Researcher: The target is a lysozyme inhibitor from Enterobacterales: MKKALLITTLVTTALMPVVSQAFGNRDAWVSGYAQGTAEYIILGKWQSQLYLACDSYGDKPEMLIFTDESGRQVSTDSNQRIMVKIDREEAADVSETASHVGADNFAWMWDKLRTGKQVTVSGDGVKPATFTLKGAGKTLPAYKDSSCVAEFAR

The starting minibinder is: MFKSLEEAKEWLKELYKEYPILMIQYILFQLRYIVYNSDDPEKAAEEFKKNFKRRIDPKVFDKMFEFAQFLYEQGIDEDEFSDIVAEAAQ

Here is the predicted structure of the unmutated complex.
Amino acid sequence: MKKALLITTLVTTALMPVVSQAFGNRDAWVSGYAQGTAEYIILGKWQSQLYLACDSYGDKPEMLIFTDESGRQVSTDSNQRIMVKIDREEAADVSETASHVGADNFAWMWDKLRTGKQVTVSGDGVKPATFTLKGAGKTLPAYKDSSCVAEFAR
Amino acid sequence: MFKSLEEAKEWLKELYKEYPILMIQYILFQLRYIVYNSDDPEKAAEEFKKNFKRRIDPKVFDKMFEFAQFLYEQGIDEDEFSDIVAEAAQ
């Protein structure tokens, strides 16, 4: 039916009205800013989502949450392994930024998200899912200009 | 527990003043999925809650779960749920 999705909109854009049967926009990264937090999200197939948050006050570490196609999650707050594979680059562990290695991986991932074509995320207890990076560079600021710069990435 | 849909909507408007908008929506839409589709919503919500220990007051998270349960009990379908959550952020 040609009319089935006329009400589709980006649910995660608090700046715009949300009209959709779901957050099923797999084609566009969305950003927001509220309560001192810069937020970024992309949707994939089924329940899959990739969410990033940066505390502009510097009081809380960055947050990454990955939800797989079946609705199970891993996050930087859950003490679970999270791996990202961007295009043909080597997979990187982005589970934490409390070490120089972890902080360097997260910084690398951030800037690669801005320039790559797709990212596949995997982790403990979840199934891998893939997200488009088209347009991500217009939505995500450069890592050095973001509110997500970790102390150990300096 | 909420006593009316109006009370739930007003509570949600106040919640948006305390927490990031996309984070609230992310949590509520996952809780909707959990409440509307899981055999054991309480167990699934507790597992999901672990991702927010440093971000959301646990009591507030529990009330977000009550919000999703309340809307389900009122017969609100998933599309209407989305509309209510989005409209409260405006």

Modeller: All structures and outcomes here are computed predictions, not measurements.

Researcher: Binder Pro20 rests against target Thr37 and Glu39, and binder Ala86 against target Val18. If we make Pro20Ala and Ala86Glu, do we lose predicted affinity?

Modeller: Yes, predicted affinity falls, so the starting sequence remains our working design. The mutant cannot be placed reliably on the target, leaving the cause unclear.

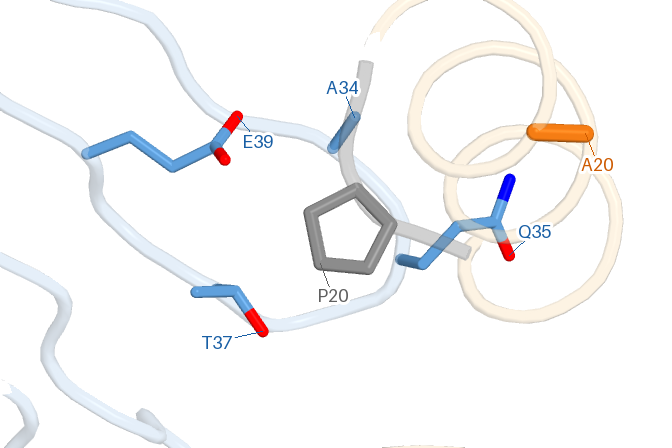
Pro20Ala overlaid on the earlier pose, with the old side chain gray, the new one orange, and target residues including Thr37 and Glu39 blue. The close-ups each come from a single predicted structure, whose polar contacts are dashed; the text goes by what most predictions agree on, which may be fewer bonds.

Researcher: Binder Phe29 leans on target Phe23. Which way does Phe29Gln, together with Pro20Gln in the binder's loop, shift predicted affinity?

Modeller: Sharply downward, so neither is kept. No dependable binding pose emerges. Losing nonpolar contact could matter at either site, but the effects cannot be separated.

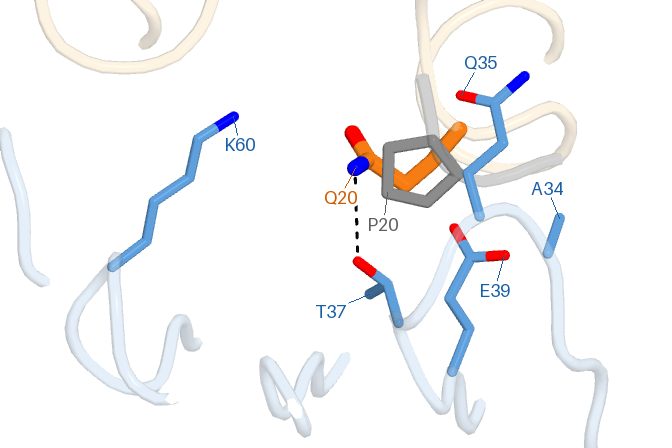
Pro20Gln beside target Gln35, Thr37 and Glu39.

Researcher: Asn51, in the binder's third helix, hydrogen-bonds to target Ser75. True or false: Asn51Ile changes modelled binding very little.

Modeller: False; predicted binding improves greatly, and Ile51 enters the working design. It gives up the hydrogen bond and lies against target Gln73. A branched hydrocarbon probably covers this patch without the cost of stripping water from an amide.

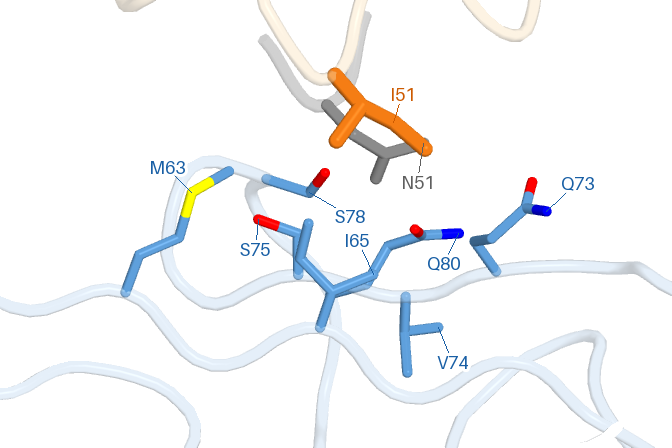
Asn51Ile among target Met63, Ile65, Gln73 and Ser75.

Researcher: Ser82, in the binder's fifth helix, grazes target Ser20, Gln21 and Ala22. Is Ser82Ala expected to improve binding, or is it a liability?

Modeller: Neither; it is predicted to be neutral, and serine stays. Alanine finds no consistent partner, and the hydroxyl apparently contributes little.

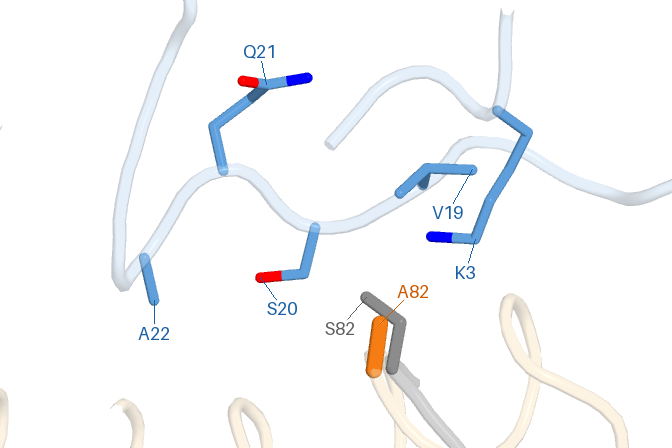
Ser82Ala near target Ser20, Gln21 and Ala22.

Researcher: Glu18, in the binder's first helix, only brushes target Gln35. Is Glu18Lys favourable or unfavourable for predicted binding?

Modeller: Neither; it looks neutral, so we keep glutamate. Lysine makes the same faint contact, suggesting this position is too peripheral for charge reversal to matter.

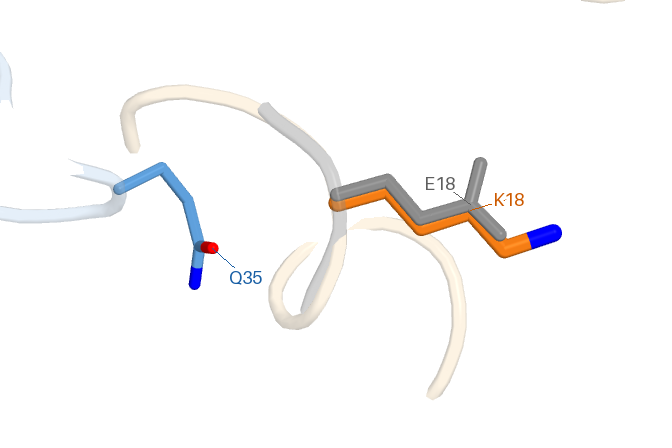
Glu18Lys beside target Gln35.

Researcher: Tyr33, in the binder's second helix, sits against target Gln47. How does Tyr33Lys stack up against the working design?

Modeller: Behind it on predicted binding, so it is dropped. Lysine still touches target Gln47 and adds a hydrogen bond to it, while other contacts appear elsewhere. The broad aromatic surface may be worth more than those gains.

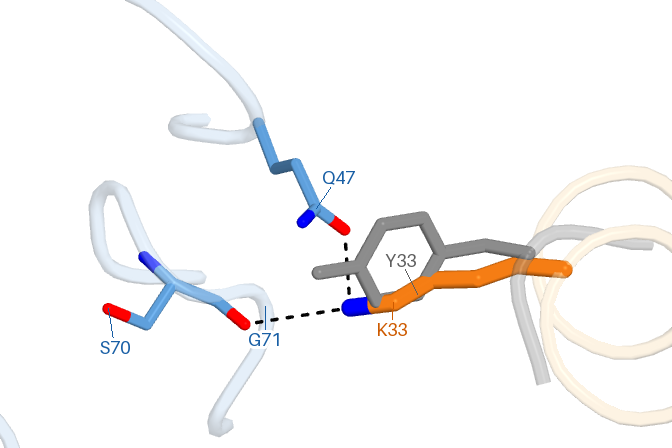
Tyr33Lys with target Gln47, Ser70 and Gly71.

Researcher: Phe48, in the binder's third helix, presses on target Gln73. If we make Phe48Val, do we lose modelled affinity?

Modeller: Yes, it is predicted to fall, and phenylalanine stays. Valine hardly reaches target Gln73. Binder Tyr26 gains contact with target Ile41 and Tyr51, but apparently cannot compensate for the shorter side chain.

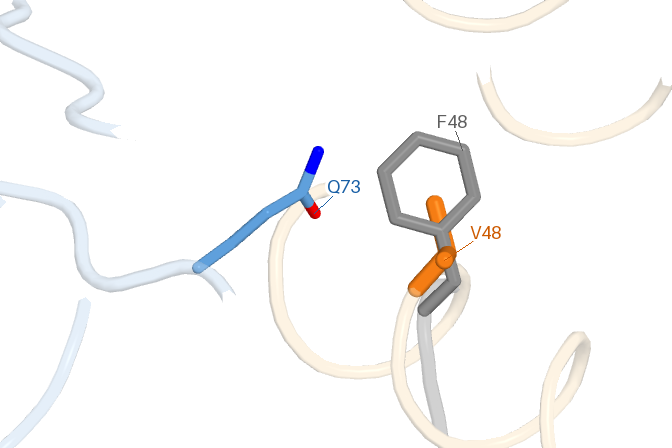
Phe48Val opposite target Gln73.

Researcher: Phe29, in the binder's second helix, now touches target Ala22 and Phe23. Predict the direction in which Phe29Arg shifts affinity.

Modeller: Upward; computed affinity rises, and Arg29 is carried forward. It retains contact with target Phe23, reaches target Leu43, Gln47 and Gln49, and hydrogen-bonds to the target backbone at Trp46 and Gln47. Its long stem probably preserves packing while its tip donates to backbone carbonyls. Binder Phe81 and Ser82 also settle against target Phe23, although binder Tyr16 loses its backbone bond to target Gln35.

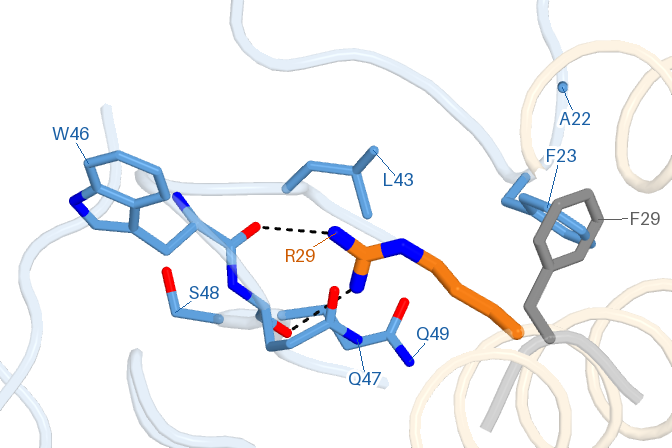
Phe29Arg among target Phe23, Leu43, Trp46, Gln47 and Gln49.

Researcher: Binder Pro20 still meets target Thr37 and Glu39, and binder Phe48 meets target Gln73. True or false: Pro20Ser with Phe48Leu changes predicted binding very little.

Modeller: False; predicted binding deteriorates badly, and both are discarded. Serine hydrogen-bonds to target Glu39, but leucine scarcely touches target Gln73, and binder Gln30 loses its bond to the backbone of target Gly71. The resemblance to Phe48Val implicates the missing ring, though serine could contribute.

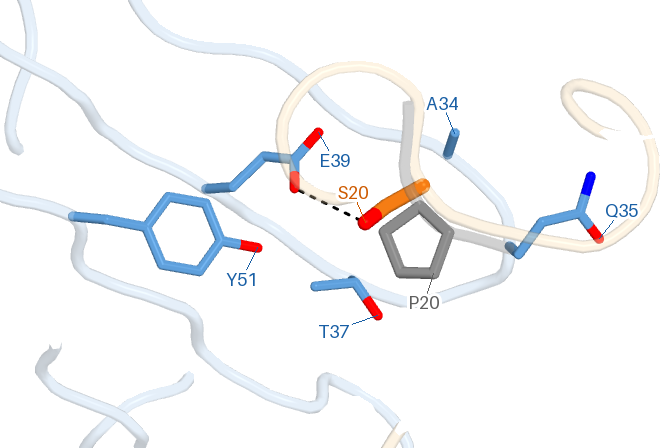
Pro20Ser near target Thr37 and Glu39.

Researcher: In the second helix, binder Tyr26 contacts target Gln49, Tyr51 and Ile65 and hydrogen-bonds to target Thr67. Binder Tyr33 touches target Gln47 and bonds to the backbone of target Ser70. Is Tyr26Leu with Tyr33Phe an improvement or a liability?

Modeller: It improves predicted binding, and both join the working design. Those hydrogen bonds disappear, but leucine keeps the same packing partners and phenylalanine lies against target Gln47 and Ser70. Binder Gln30 gains a bond to target Gln47, while binder Arg29 leaves target Leu43 and Gln49. Nonpolar fit may matter more than the hydroxyls, but neither substitution can be credited alone.

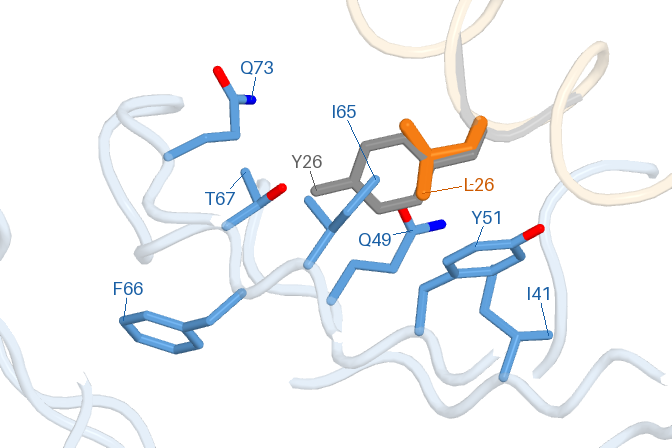
Tyr26Leu among target Gln49, Tyr51, Ile65 and Thr67.

Researcher: Binder Ile51 rests on target Gln73, and binder Pro20 on target Thr37 and Glu39. Is Pro20Lys with Ile51Tyr favourable or unfavourable?

Modeller: Strongly unfavourable for predicted binding, so neither stays. Lysine keeps proline's partners without forming a salt bridge. Tyrosine touches target Arg72 and Gln73, bonding to the latter's backbone. Meanwhile binder Arg29 loses hold of target Gln47, and binder Gln30 its bond to target Gln73. The bulky ring might disturb its neighbours, though lysine may share the blame.

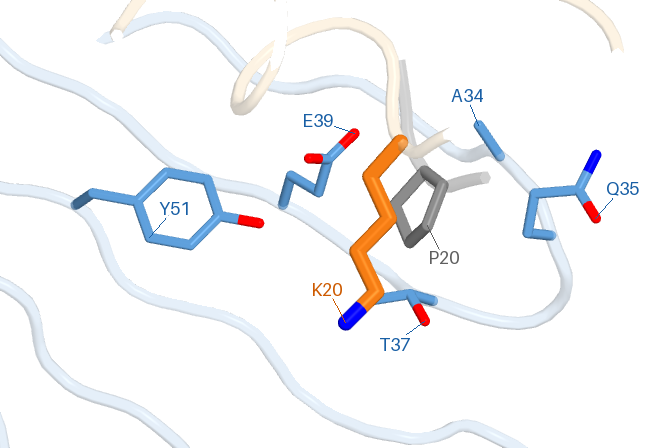
Pro20Lys beside target Thr37 and Glu39.

Researcher: Binder Ile21 touches target Ala34 and bonds through its backbone to target Glu39. Binder Leu26 contacts target Gln49, Tyr51 and Ile65. If we make Ile21Val and Leu26Val, do we lose predicted affinity?

Modeller: No, predicted affinity is kept, but the working design is unchanged. Binder Val21 preserves isoleucine's contacts. Binder Val26 retains only target Tyr51, which binder Met23 no longer touches. The contacts don't explain why these losses cost so little.

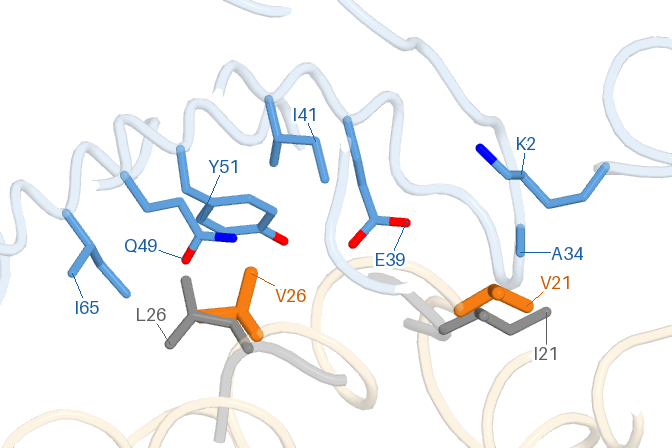
Leu26Val and Ile21Val with target Ala34, Glu39, Gln49, Tyr51 and Ile65.

Researcher: Predict how Pro20Thr alone shifts affinity, replacing the proline against target Thr37 and Glu39.

Modeller: In neither direction; computed affinity is about unchanged, and proline stays. Threonine keeps those partners, adds target Ala34 and Gln35, and hydrogen-bonds to target Glu39. Proline therefore seems dispensable, and the earlier losses involving it may owe much to the accompanying substitutions.

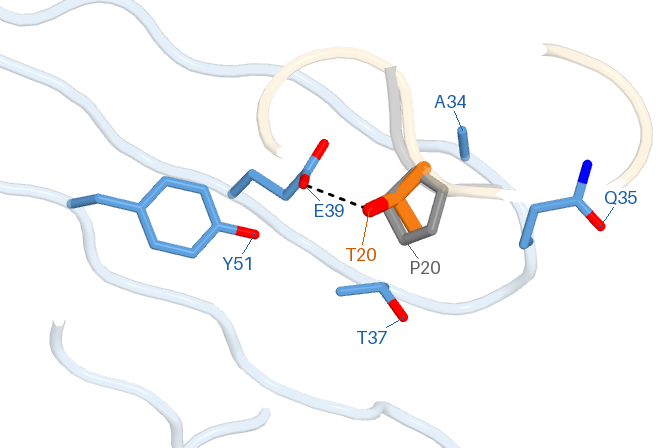
Pro20Thr among target Ala34, Gln35, Thr37 and Glu39.

Researcher: Gln30, in the binder's second helix, hydrogen-bonds to target Gln47, Gln73 and the Gly71 backbone. True or false: Gln30Asn changes modelled binding very little.

Modeller: True, as predicted here, so glutamine remains. The shorter amide loses target Gln47 but still bonds to target Gly71 and Gln73, which may be sufficient.

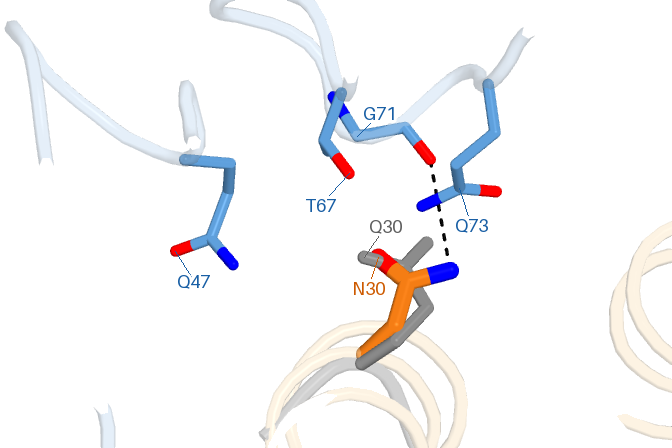
Gln30Asn near target Gln47, Gly71 and Gln73.

Researcher: Now combine Gln30Asn with Ile21Val, trimming the side chain that meets target Ala34. Is that an improvement or a liability?

Modeller: Neither; predicted binding holds steady, and the pair is not adopted. Valine retains target Ala34 and Glu39, and asparagine bonds as it does alone. Both apparently preserve the chemistry that counts.

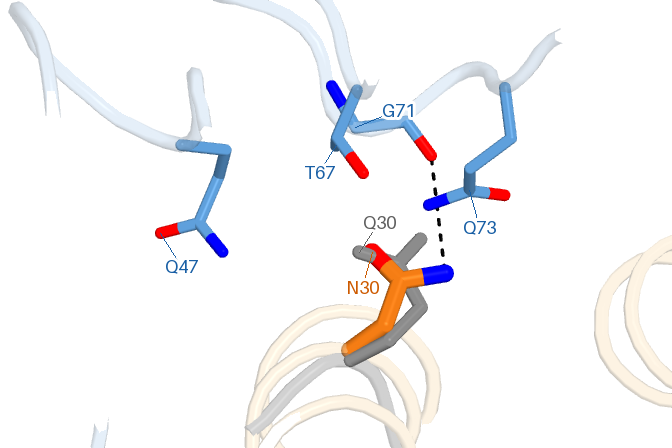
Gln30Asn in the paired mutant, with target Gln47, Gly71 and Gln73.

Researcher: Binder Ile51 lies against target Gln73. State whether Ile51Gln is favourable or unfavourable.

Modeller: Very unfavourable for predicted binding, so isoleucine stays. Glutamine hydrogen-bonds to target Ser75, Gln80 and the Gln73 backbone, while binder Gln30 loses its bond to target Gln73. As with the original asparagine, bonds here probably fail to repay the cost of shedding water.

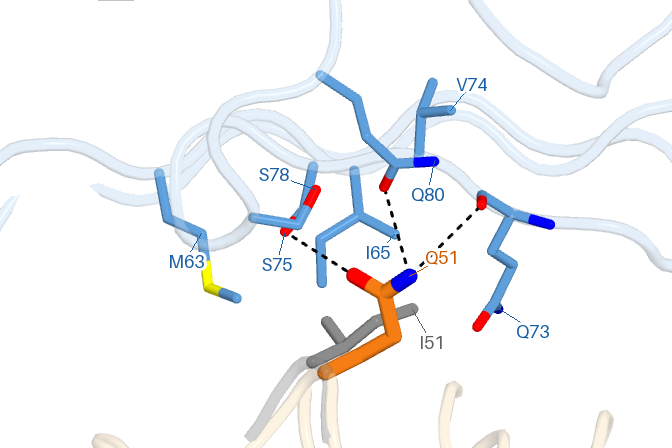
Ile51Gln beside target Gln73, Ser75 and Gln80.

Researcher: Binder Leu26 nestles against target Gln49, Tyr51 and Ile65. How does Leu26Met compare with the working design?

Modeller: Roughly level in predicted binding, so leucine is retained. Methionine meets the same partners, and binder Arg29 regains target Leu43 and bonds to target Gln49. The site seems to accept several nonpolar shapes.

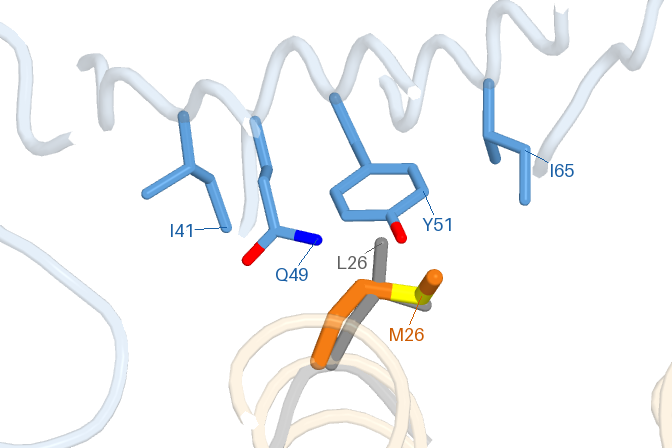
Leu26Met among target Ile41, Gln49, Tyr51 and Ile65.

Researcher: Which design comes out best overall?

Modeller: The one carrying Tyr26Leu, Phe29Arg, Tyr33Phe and Asn51Ile. It has a confidently modelled interface and is predicted to bind far better than the start: MFKSLEEAKEWLKELYKEYPILMIQLILRQLRFIVYNSDDPEKAAEEFKKIFKRRIDPKVFDKMFEFAQFLYEQGIDEDEFSDIVAEAAQ

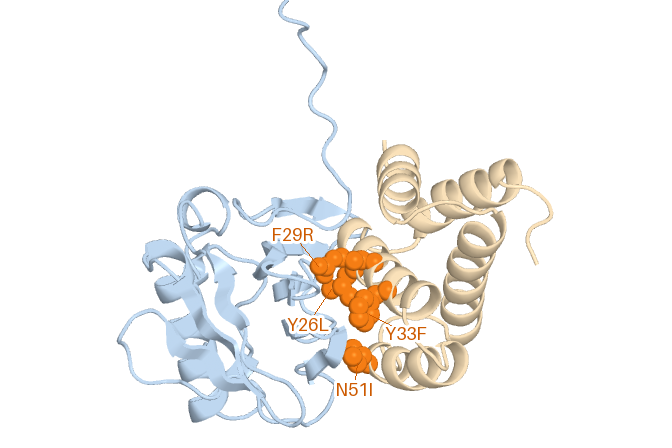
The final complex, with the target pale blue, the binder pale orange and the substituted side chains as orange spheres.

Researcher: What does this target want from a binder?

Modeller: The predictions favour isoleucine at binder position 51 and phenylalanine at 48, both against target Gln73. They favour arginine at 29, spanning target Phe23 and the Trp46 and Gln47 backbone, and an aromatic ring at 33 beside target Gln47. Binder position 26 accepts leucine, methionine or valine near target Tyr51, and either amide serves at 30.

Other modelled anchors include the backbone of binder residues 21 to 23 bonding to target Glu39, binder Phe52 against target Met63 and Ile65, and salt bridges from binder Arg54 and Arg55 to target Asp77, though no mutant isolates their worth.

The predictions discourage amides at binder position 51, smaller aliphatic residues at 48 and lysine at 33. Position 20 tolerates threonine, but its other replacements appear only in losing pairs. At 33 and 51 especially, they favour keeping nonpolar surface over adding hydrogen bonds.